# Variants of a minibinder against a bacterial CGGC domain-containing protein

The target, a bacterial CGGC domain-containing protein: MHASEGLMDLENKQYVVIVQCHLSVQRCSGYFCEKAFCERSSAFEAYPKDRPLRVLMMSCGGCSGRAVQRKVAHLLGRLRKHEGIEADQVVVHLSSCMALDNHHSPPCPHLADIRTMLDRVGVDVREGTRFSPTAERRRAEGTYRPRRD

The starting binder: NNYINAEQLEELIDRILDRVERKLRESIPSPEEAERVFQYMRWMLNKLLLVDPDDPDELYHLDDVEEYVRMFAEHNGVDVEELLRIVREFYAEQ

Predicted complex (target, then binder):
């Protein structure tokens, strides 16, 4: 029941936002995040494959969530006015490098603050984008070690 | 030669972080606080350099790594020239 409701919610989504770590984007193009979305792989595998979905990439802005809160709120206004897309048709994905302990890259220490600020916007927020094949293989083998002290 | 691969870059990151950790433990009396500060700096350096273990053929140019290490050192109040020396010596060893 709970999982089925999540799948039904994704069936009505029209627009996906991928939020990348502001530090990571100093070098990372977001290629694998966008590729995972387009292929409906990793964190996007439950999204419909039989129709187009819109995607927008942005950085978190390097703060405790205030910049991304403003950018997502601004986007929601544009989507409502120009596309007729309501907030409940939008999903924000916090990138794997930001939200997960995904091989050599611990999650952002501000993650909870970022989620709190985005919750106030009232948009659906999910954690994850591309899952590292190396990390997935190590989990399957039982050799994965979380990155901490 | 001014290029290293992902495995070499991870080794360089470890060398930088080893130096940073020792300095933090010497200057911050509380082990718990020193650890918290170190984990934040470790997180930051890994994000700036962003080694991708799933792209083993990627090469990392000295000039780019120096730029990211400078940003890291300046943000955290660490001696910039000390860290850049580590980077340059590492590249020269390869």
């Amino acid at each position: 029941m709970h999982a089925s409701e999540g799948l039904m919610d994704l069936e009505n989504k029209q627009y996906v936002v991928i939020v990348q770590c502001h530090l990571s984007v100093q070098r990372c193009s977001g290629y694998f995040c966008e590729k995972a979305f387009c292929e409906r792989s990793s964190a996007f595998e439950a999204y419909p494959k039989d129709r187009p979905l819109r995607v927008l990439m942005m950085s978190c802005g390097g703060c405790s969530g205030r910049a991304v809160q403003r950018k997502v709120a601004h986007l929601l206004g544009r989507l409502r006015k120009h596309e007729g897309i309501e907030a409940d048709q939008v999903v924000v994905h916090l990138s794997s490098c930001m939200a997960l302990d995904n091989h050599h890259s611990p999650p952002c220490p501000h993650l909870a603050d970022i989620r709190t600020m985005l919750d106030r916007v009232g948009v659906d927020v999910r954690e994850g984008t591309r899952f590292s094949p190396t990390a997935e293989r190590r989990r399957a083998e039982g050799t994965y070690r979380p990155r901490r002290d | 030669n001014n290029y290293i691969n992902a495995e070499q870059l991870e080794e360089l990151i470890d060398r930088i972080l080893d130096r940073v950790e020792r300095k933090l433990r010497e200057s911050i009396p509380s082990p718990e606080e020193a650890e918290r500060v170190f984990q934040y700096m470790r997180w930051m350096l890994n994000k700036l350099l962003l080694v991708d273990p799933d792209d083993p053929d990627e090469l990392y140019h000295l000039d780019d790594v120096e730029e990211y290490v400078r940003m890291f050192a300046e943000h955290n109040g660490v001696d910039v020239e000390e860290l850049l020396r580590i980077v340059r010596e590492f590249y020269a060893e390869q």

All structures and binding outcomes described here were computed, and none was measured.

Variant 1. Per the model, D54A probably impaired recognition of the target. Asp54, in a binder loop, had formed a salt bridge with target Arg130 and hydrogen bonds with Ser132 and Thr134. Alanine can make neither through its side chain, and its new contact with target Phe32 apparently did not compensate. The starting design remained the current lead.

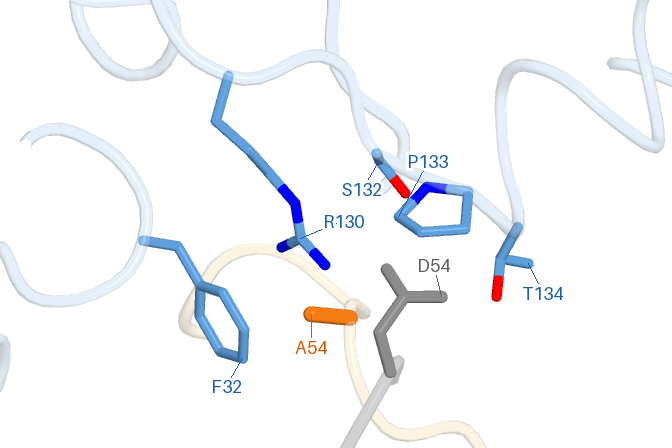
D54A near target Arg130, Ser132 and Thr134, with the old side chain in gray, the new one in orange and target residues in blue. In every panel, a dashed line is a polar contact in that particular model; the discussion ignores those that don't recur across predictions.

Variant 2. Swapping in N46Y/P53S gave a weaker predicted binder and was not kept. Position 46, in the binder's second helix, only grazed the target as either residue. In the loop, Pro53 had rested against target His103, which serine scarcely reached, and neighboring Asp54 lost its hydrogen bonding to target Thr134. The loop may have loosened, although neither change was tested alone.

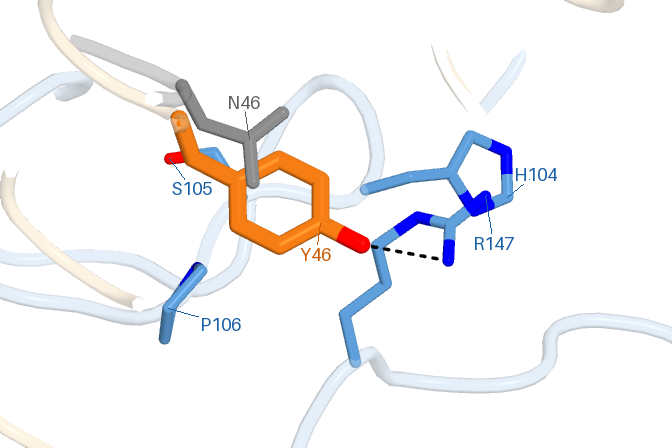
N46Y beside target His104, Ser105 and Arg147.

Variant 3. The predicted affinity of L48D/D54Q was far lower than that of the current lead. The variant could not be placed reliably on the target, so its contacts were unknown. Plausible costs were the loss of the charge facing target Arg130 and a new carboxylate in the second helix, near hydrophobic target Leu23.

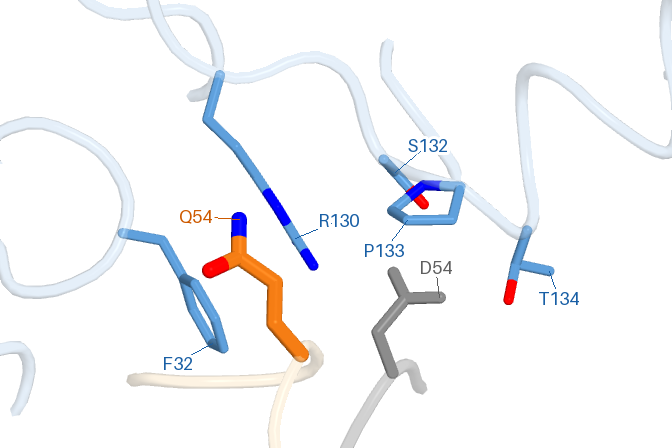
D54Q laid onto the earlier design's pose, near target Arg130, Ser132 and Thr134.

Variant 4. With K47T, modelled binding improved. Lys47, in the binder's second helix, had touched target Leu23 and hydrogen-bonded to Ser105 and the backbones of Cys97 and Pro106. Threonine gave up those bonds and sat against target Leu23 and Ser24, while binder Tyr68 gained contact with target Gln26. Stripping water from a charged lysine may have cost more than its hydrogen bonds repaid. This variant became the current lead.

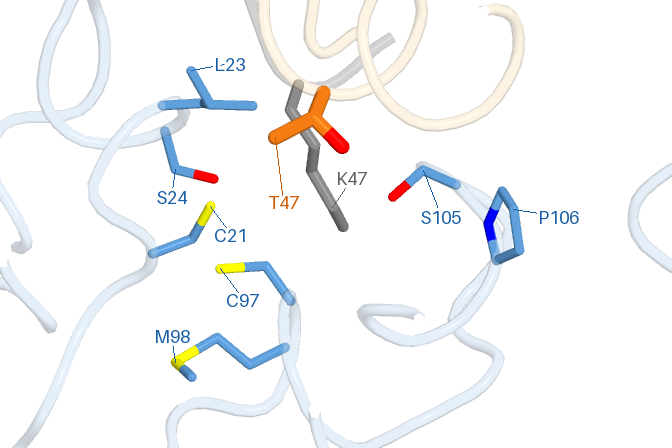
K47T among target Leu23, Ser24, Cys97, Ser105 and Pro106.

Variant 5. The computed effect of Y40H/W43Y was a reduction in binding, and the pair was dropped. Both positions lay in the binder's second helix. His40 still touched target Pro109 and His110 but lacked tyrosine's hydrogen bond to the latter. Tyr43 stayed against target Cys108 and Pro109 but lost tryptophan's contact with Leu23. The salt bridge from binder Glu58 to target Arg27 also disappeared. Either smaller ring could have been responsible.

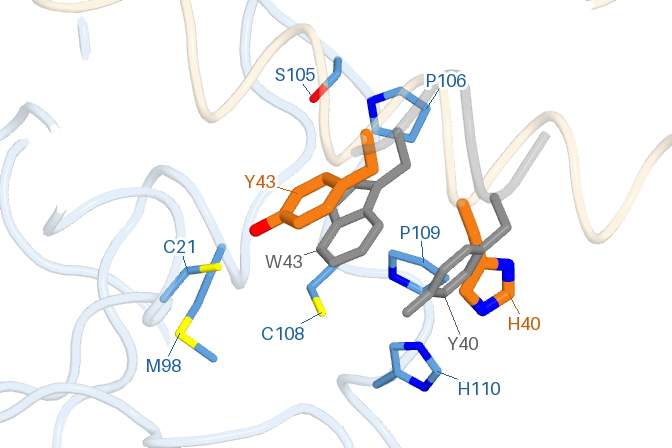
Y40H/W43Y beside target Cys21, Cys108, Pro109 and His110.

Variant 6. R42W/D54Q was predicted to be strongly destabilizing for binding. In the second helix, Trp42 lay against target Ser105, Pro106 and Arg147, giving up arginine's hydrogen bond to the Arg148 backbone. Binder Gln54 hydrogen-bonded to target Arg130, but the salt bridge and the bonds to Ser132 and Thr134 were gone. As with alanine, this suggested a site suited to a short, charged side chain, though R42W may have contributed.

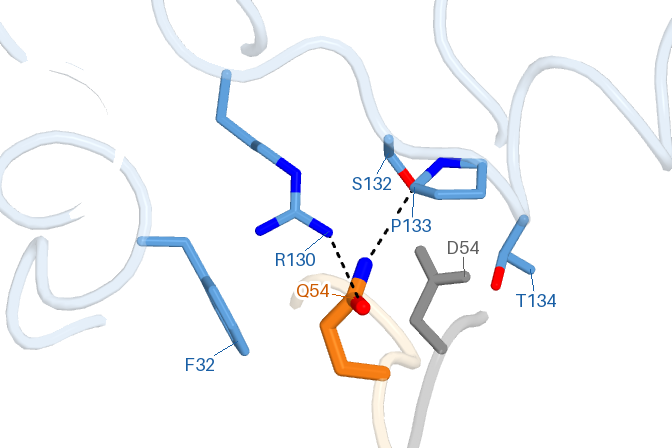
D54Q with target Phe32, Arg130, Ser132 and Thr134.

Variant 7. According to the model, P53E/Y68L probably enhanced recognition. In the loop, Glu53 gave up proline's contacts with target His103 and His104, stayed against Thr134 and formed a salt bridge with Arg138. In the third helix, Leu68 kept tyrosine's contact with target Arg27 but lost those with Gln26. The added charge pair was a plausible source of the gain, but it was not isolated. Both changes entered the current lead.

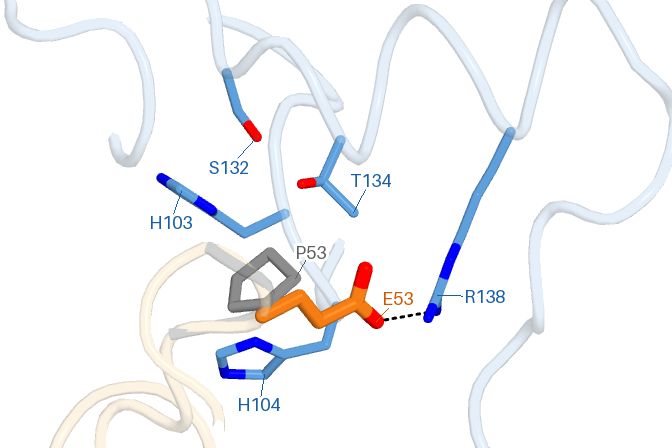
P53E near target His103, His104, Thr134 and Arg138.

Variant 8. Introducing D54H/Y60H was expected to weaken the binder, so the current lead stood. Within the binder loop, His60 remained against target Arg27 and added a hydrogen bond to it. His54 touched target His104, abandoning aspartate's network with Arg130, Ser132 and Thr134. Binder Glu53 picked up a salt bridge to target Arg130, hinting that charge pairing alone could not replace that network.

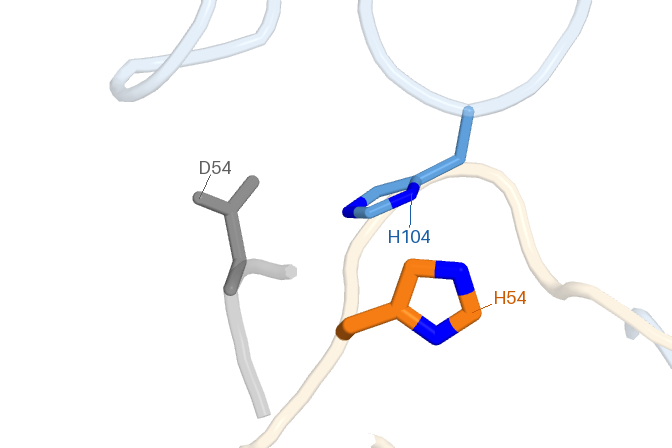
D54H and target His104, with the old binder laid onto the new pose.

Variant 9. Compared with the current lead, W43H/V51H had a much lower computed affinity. Binder Trp43 had spanned target Leu23, Cys108, Pro109 and His110, whereas the smaller, more polar histidine reached only Cys108 and Pro109. In the loop, Val51 had contacted target His104, but His51 lay against target Arg27 and Cys28. The whole binder shifted, and its Tyr40 left target Pro109, so the loss could not be assigned to either change.

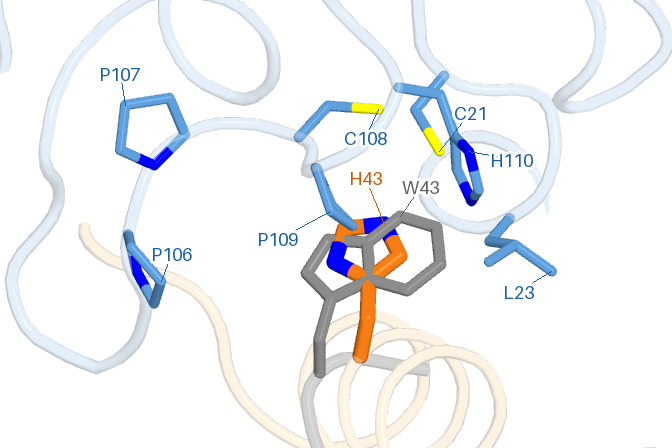
W43H with target Leu23, Cys108, Pro109 and His110.

Variant 10. As for E10A, predicted binding was essentially unaffected. Glu10, in the binder's first helix, had no persistent target contact in the current lead, and alanine merely brushed target His104. There seemed to be little to lose by removing this carboxylate. The change was not carried forward.

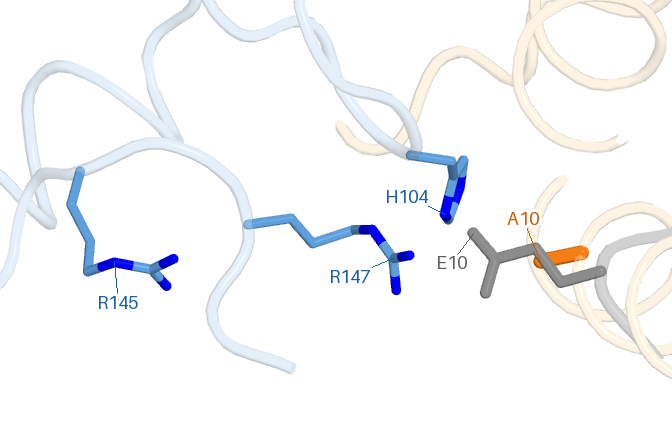
E10A near target His104, Arg145 and Arg147.

Variant 11. Judged against the current lead, the modelled effect of F38Y was about neutral. Phe38, in the second helix, had skimmed target Asp149, and tyrosine similarly skimmed target Arg148. The added hydroxyl apparently found no useful partner at this edge of the interface, and phenylalanine was retained.

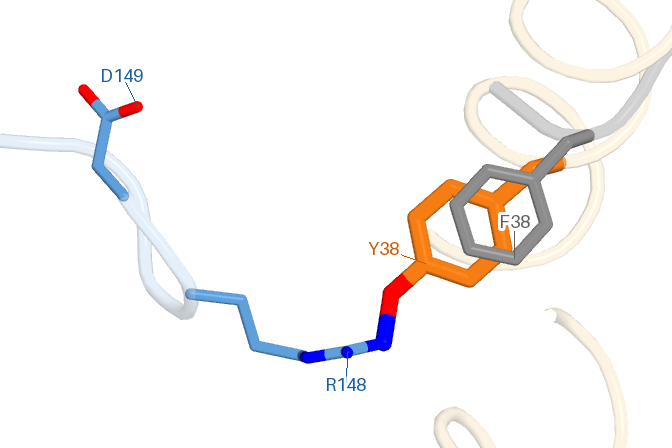
F38Y beside target Arg148 and Asp149.

Variant 12. For D14F/W43E, the prediction was a severe loss of binding. No dependable arrangement of the complex emerged, leaving only the old contacts to interpret. Asp14, in the first helix, had formed a salt bridge with target Arg147, which phenylalanine cannot do. Glutamate at binder position 43 offered a charge to the largely nonpolar patch around target Leu23 and Pro109, probably a poor substitute for tryptophan's broad ring.

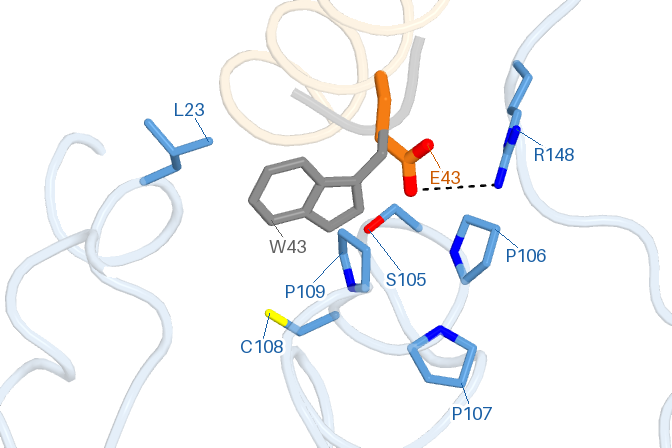
W43E with target Leu23, Pro106, Cys108 and Pro109.

Variant 13. Per the model, D18S/Y40R probably left recognition intact. Position 18, in the first helix, made no lasting target contact before or after. Arg40 lost tyrosine's contacts with target Pro109 and His110, while binder Arg42 gained contact with target Arg148 and the binder's Leu50 backbone bonded to target Arg27. Tyr40 thus appeared dispensable, or its loss was offset. Neither change was adopted.

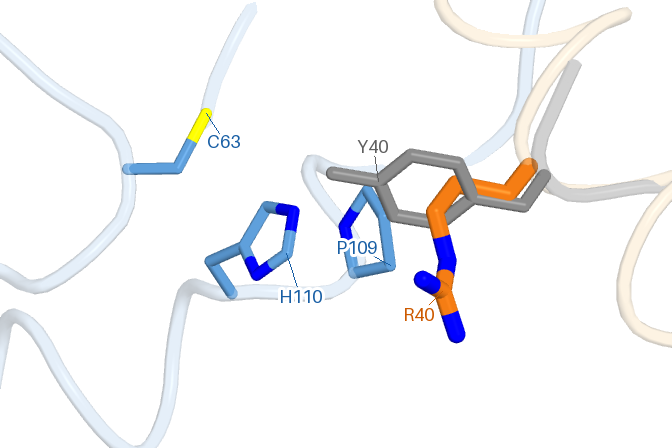
Y40R near target Cys63, Pro109 and His110.

Variant 14. Swapping in W43Y alone made a far weaker predicted binder. Tyrosine still touched target Leu23, Cys108 and Pro109 and added Cys21 and Pro107, but it lost His110, and binder Tyr40 no longer hydrogen-bonded to that histidine. This variant isolated position 43 and suggested that tryptophan's larger, fused ring fitted the patch in a way that simply touching it did not reproduce. Trp43 stayed.

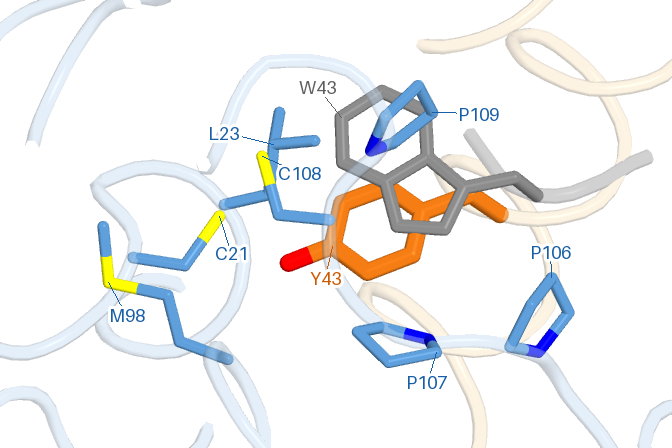
W43Y among target Cys21, Leu23, Pro107, Cys108 and Pro109.

Variant 15. The predicted affinity of T47Q/H75M was higher than that of the current lead. Binder Gln47 kept contact with target Leu23, exchanged Ser24 for Cys21 and hydrogen-bonded to the Cys97 backbone, as lysine once had, but without a charge. In the third helix, His75 had made no consistent contact, whereas the flexible, nonpolar Met75 reached target Leu23. Either change could have supplied the gain, and both were kept.

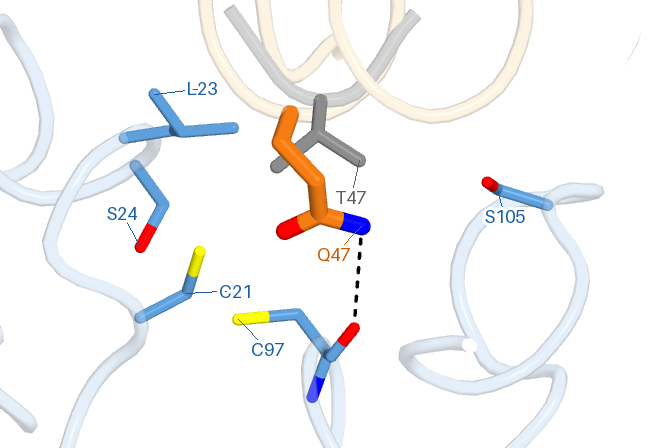
T47Q with target Cys21, Leu23, Ser24 and Cys97.

The best design overall was variant 15, which carried K47Q/P53E/Y68L/H75M relative to the start. It was predicted to bind far better than the starting design, with a confidently modelled interface.

Its sequence: NNYINAEQLEELIDRILDRVERKLRESIPSPEEAERVFQYMRWMLNQLLLVDEDDPDELYHLDDVEELVRMFAEMNGVDVEELLRIVREFYAEQ

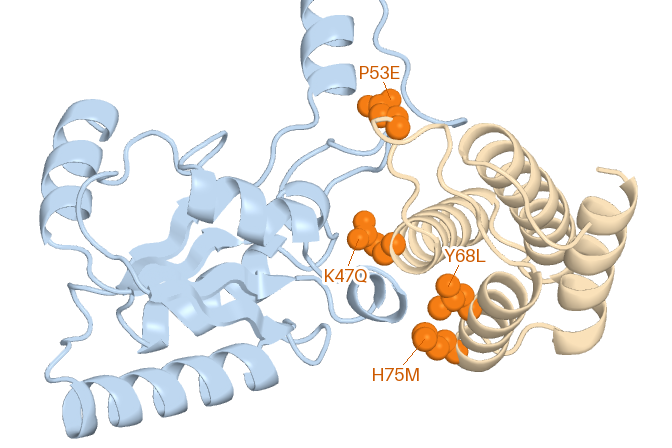
The whole final complex, with the target in pale blue, the binder in pale orange and side chains that differ from the start as orange spheres.

Against this target, the predictions most clearly favored two binder residues: tryptophan at 43, spread across target Leu23, Cys108, Pro109 and His110, and aspartate at 54, engaging target Arg130, Ser132 and Thr134. Around target Leu23 they favored an uncharged residue at binder position 47, accompanied in the best design by nonpolar Met44, Leu48 and Met75. That design also met the target's arginines with an acidic loop, pairing binder Asp52 and Asp54 with Arg130, Glu53 with Arg138, and Glu58 with Arg27. Support for binder Gln47, Glu53, Leu68 and Met75 came only from paired changes, while positions 10, 18, 38 and 40 each tolerated a substitution. The predictions argued against smaller or charged replacements for Trp43, against removing the carboxylate at 54 and, more tentatively, against placing charge beside target Leu23.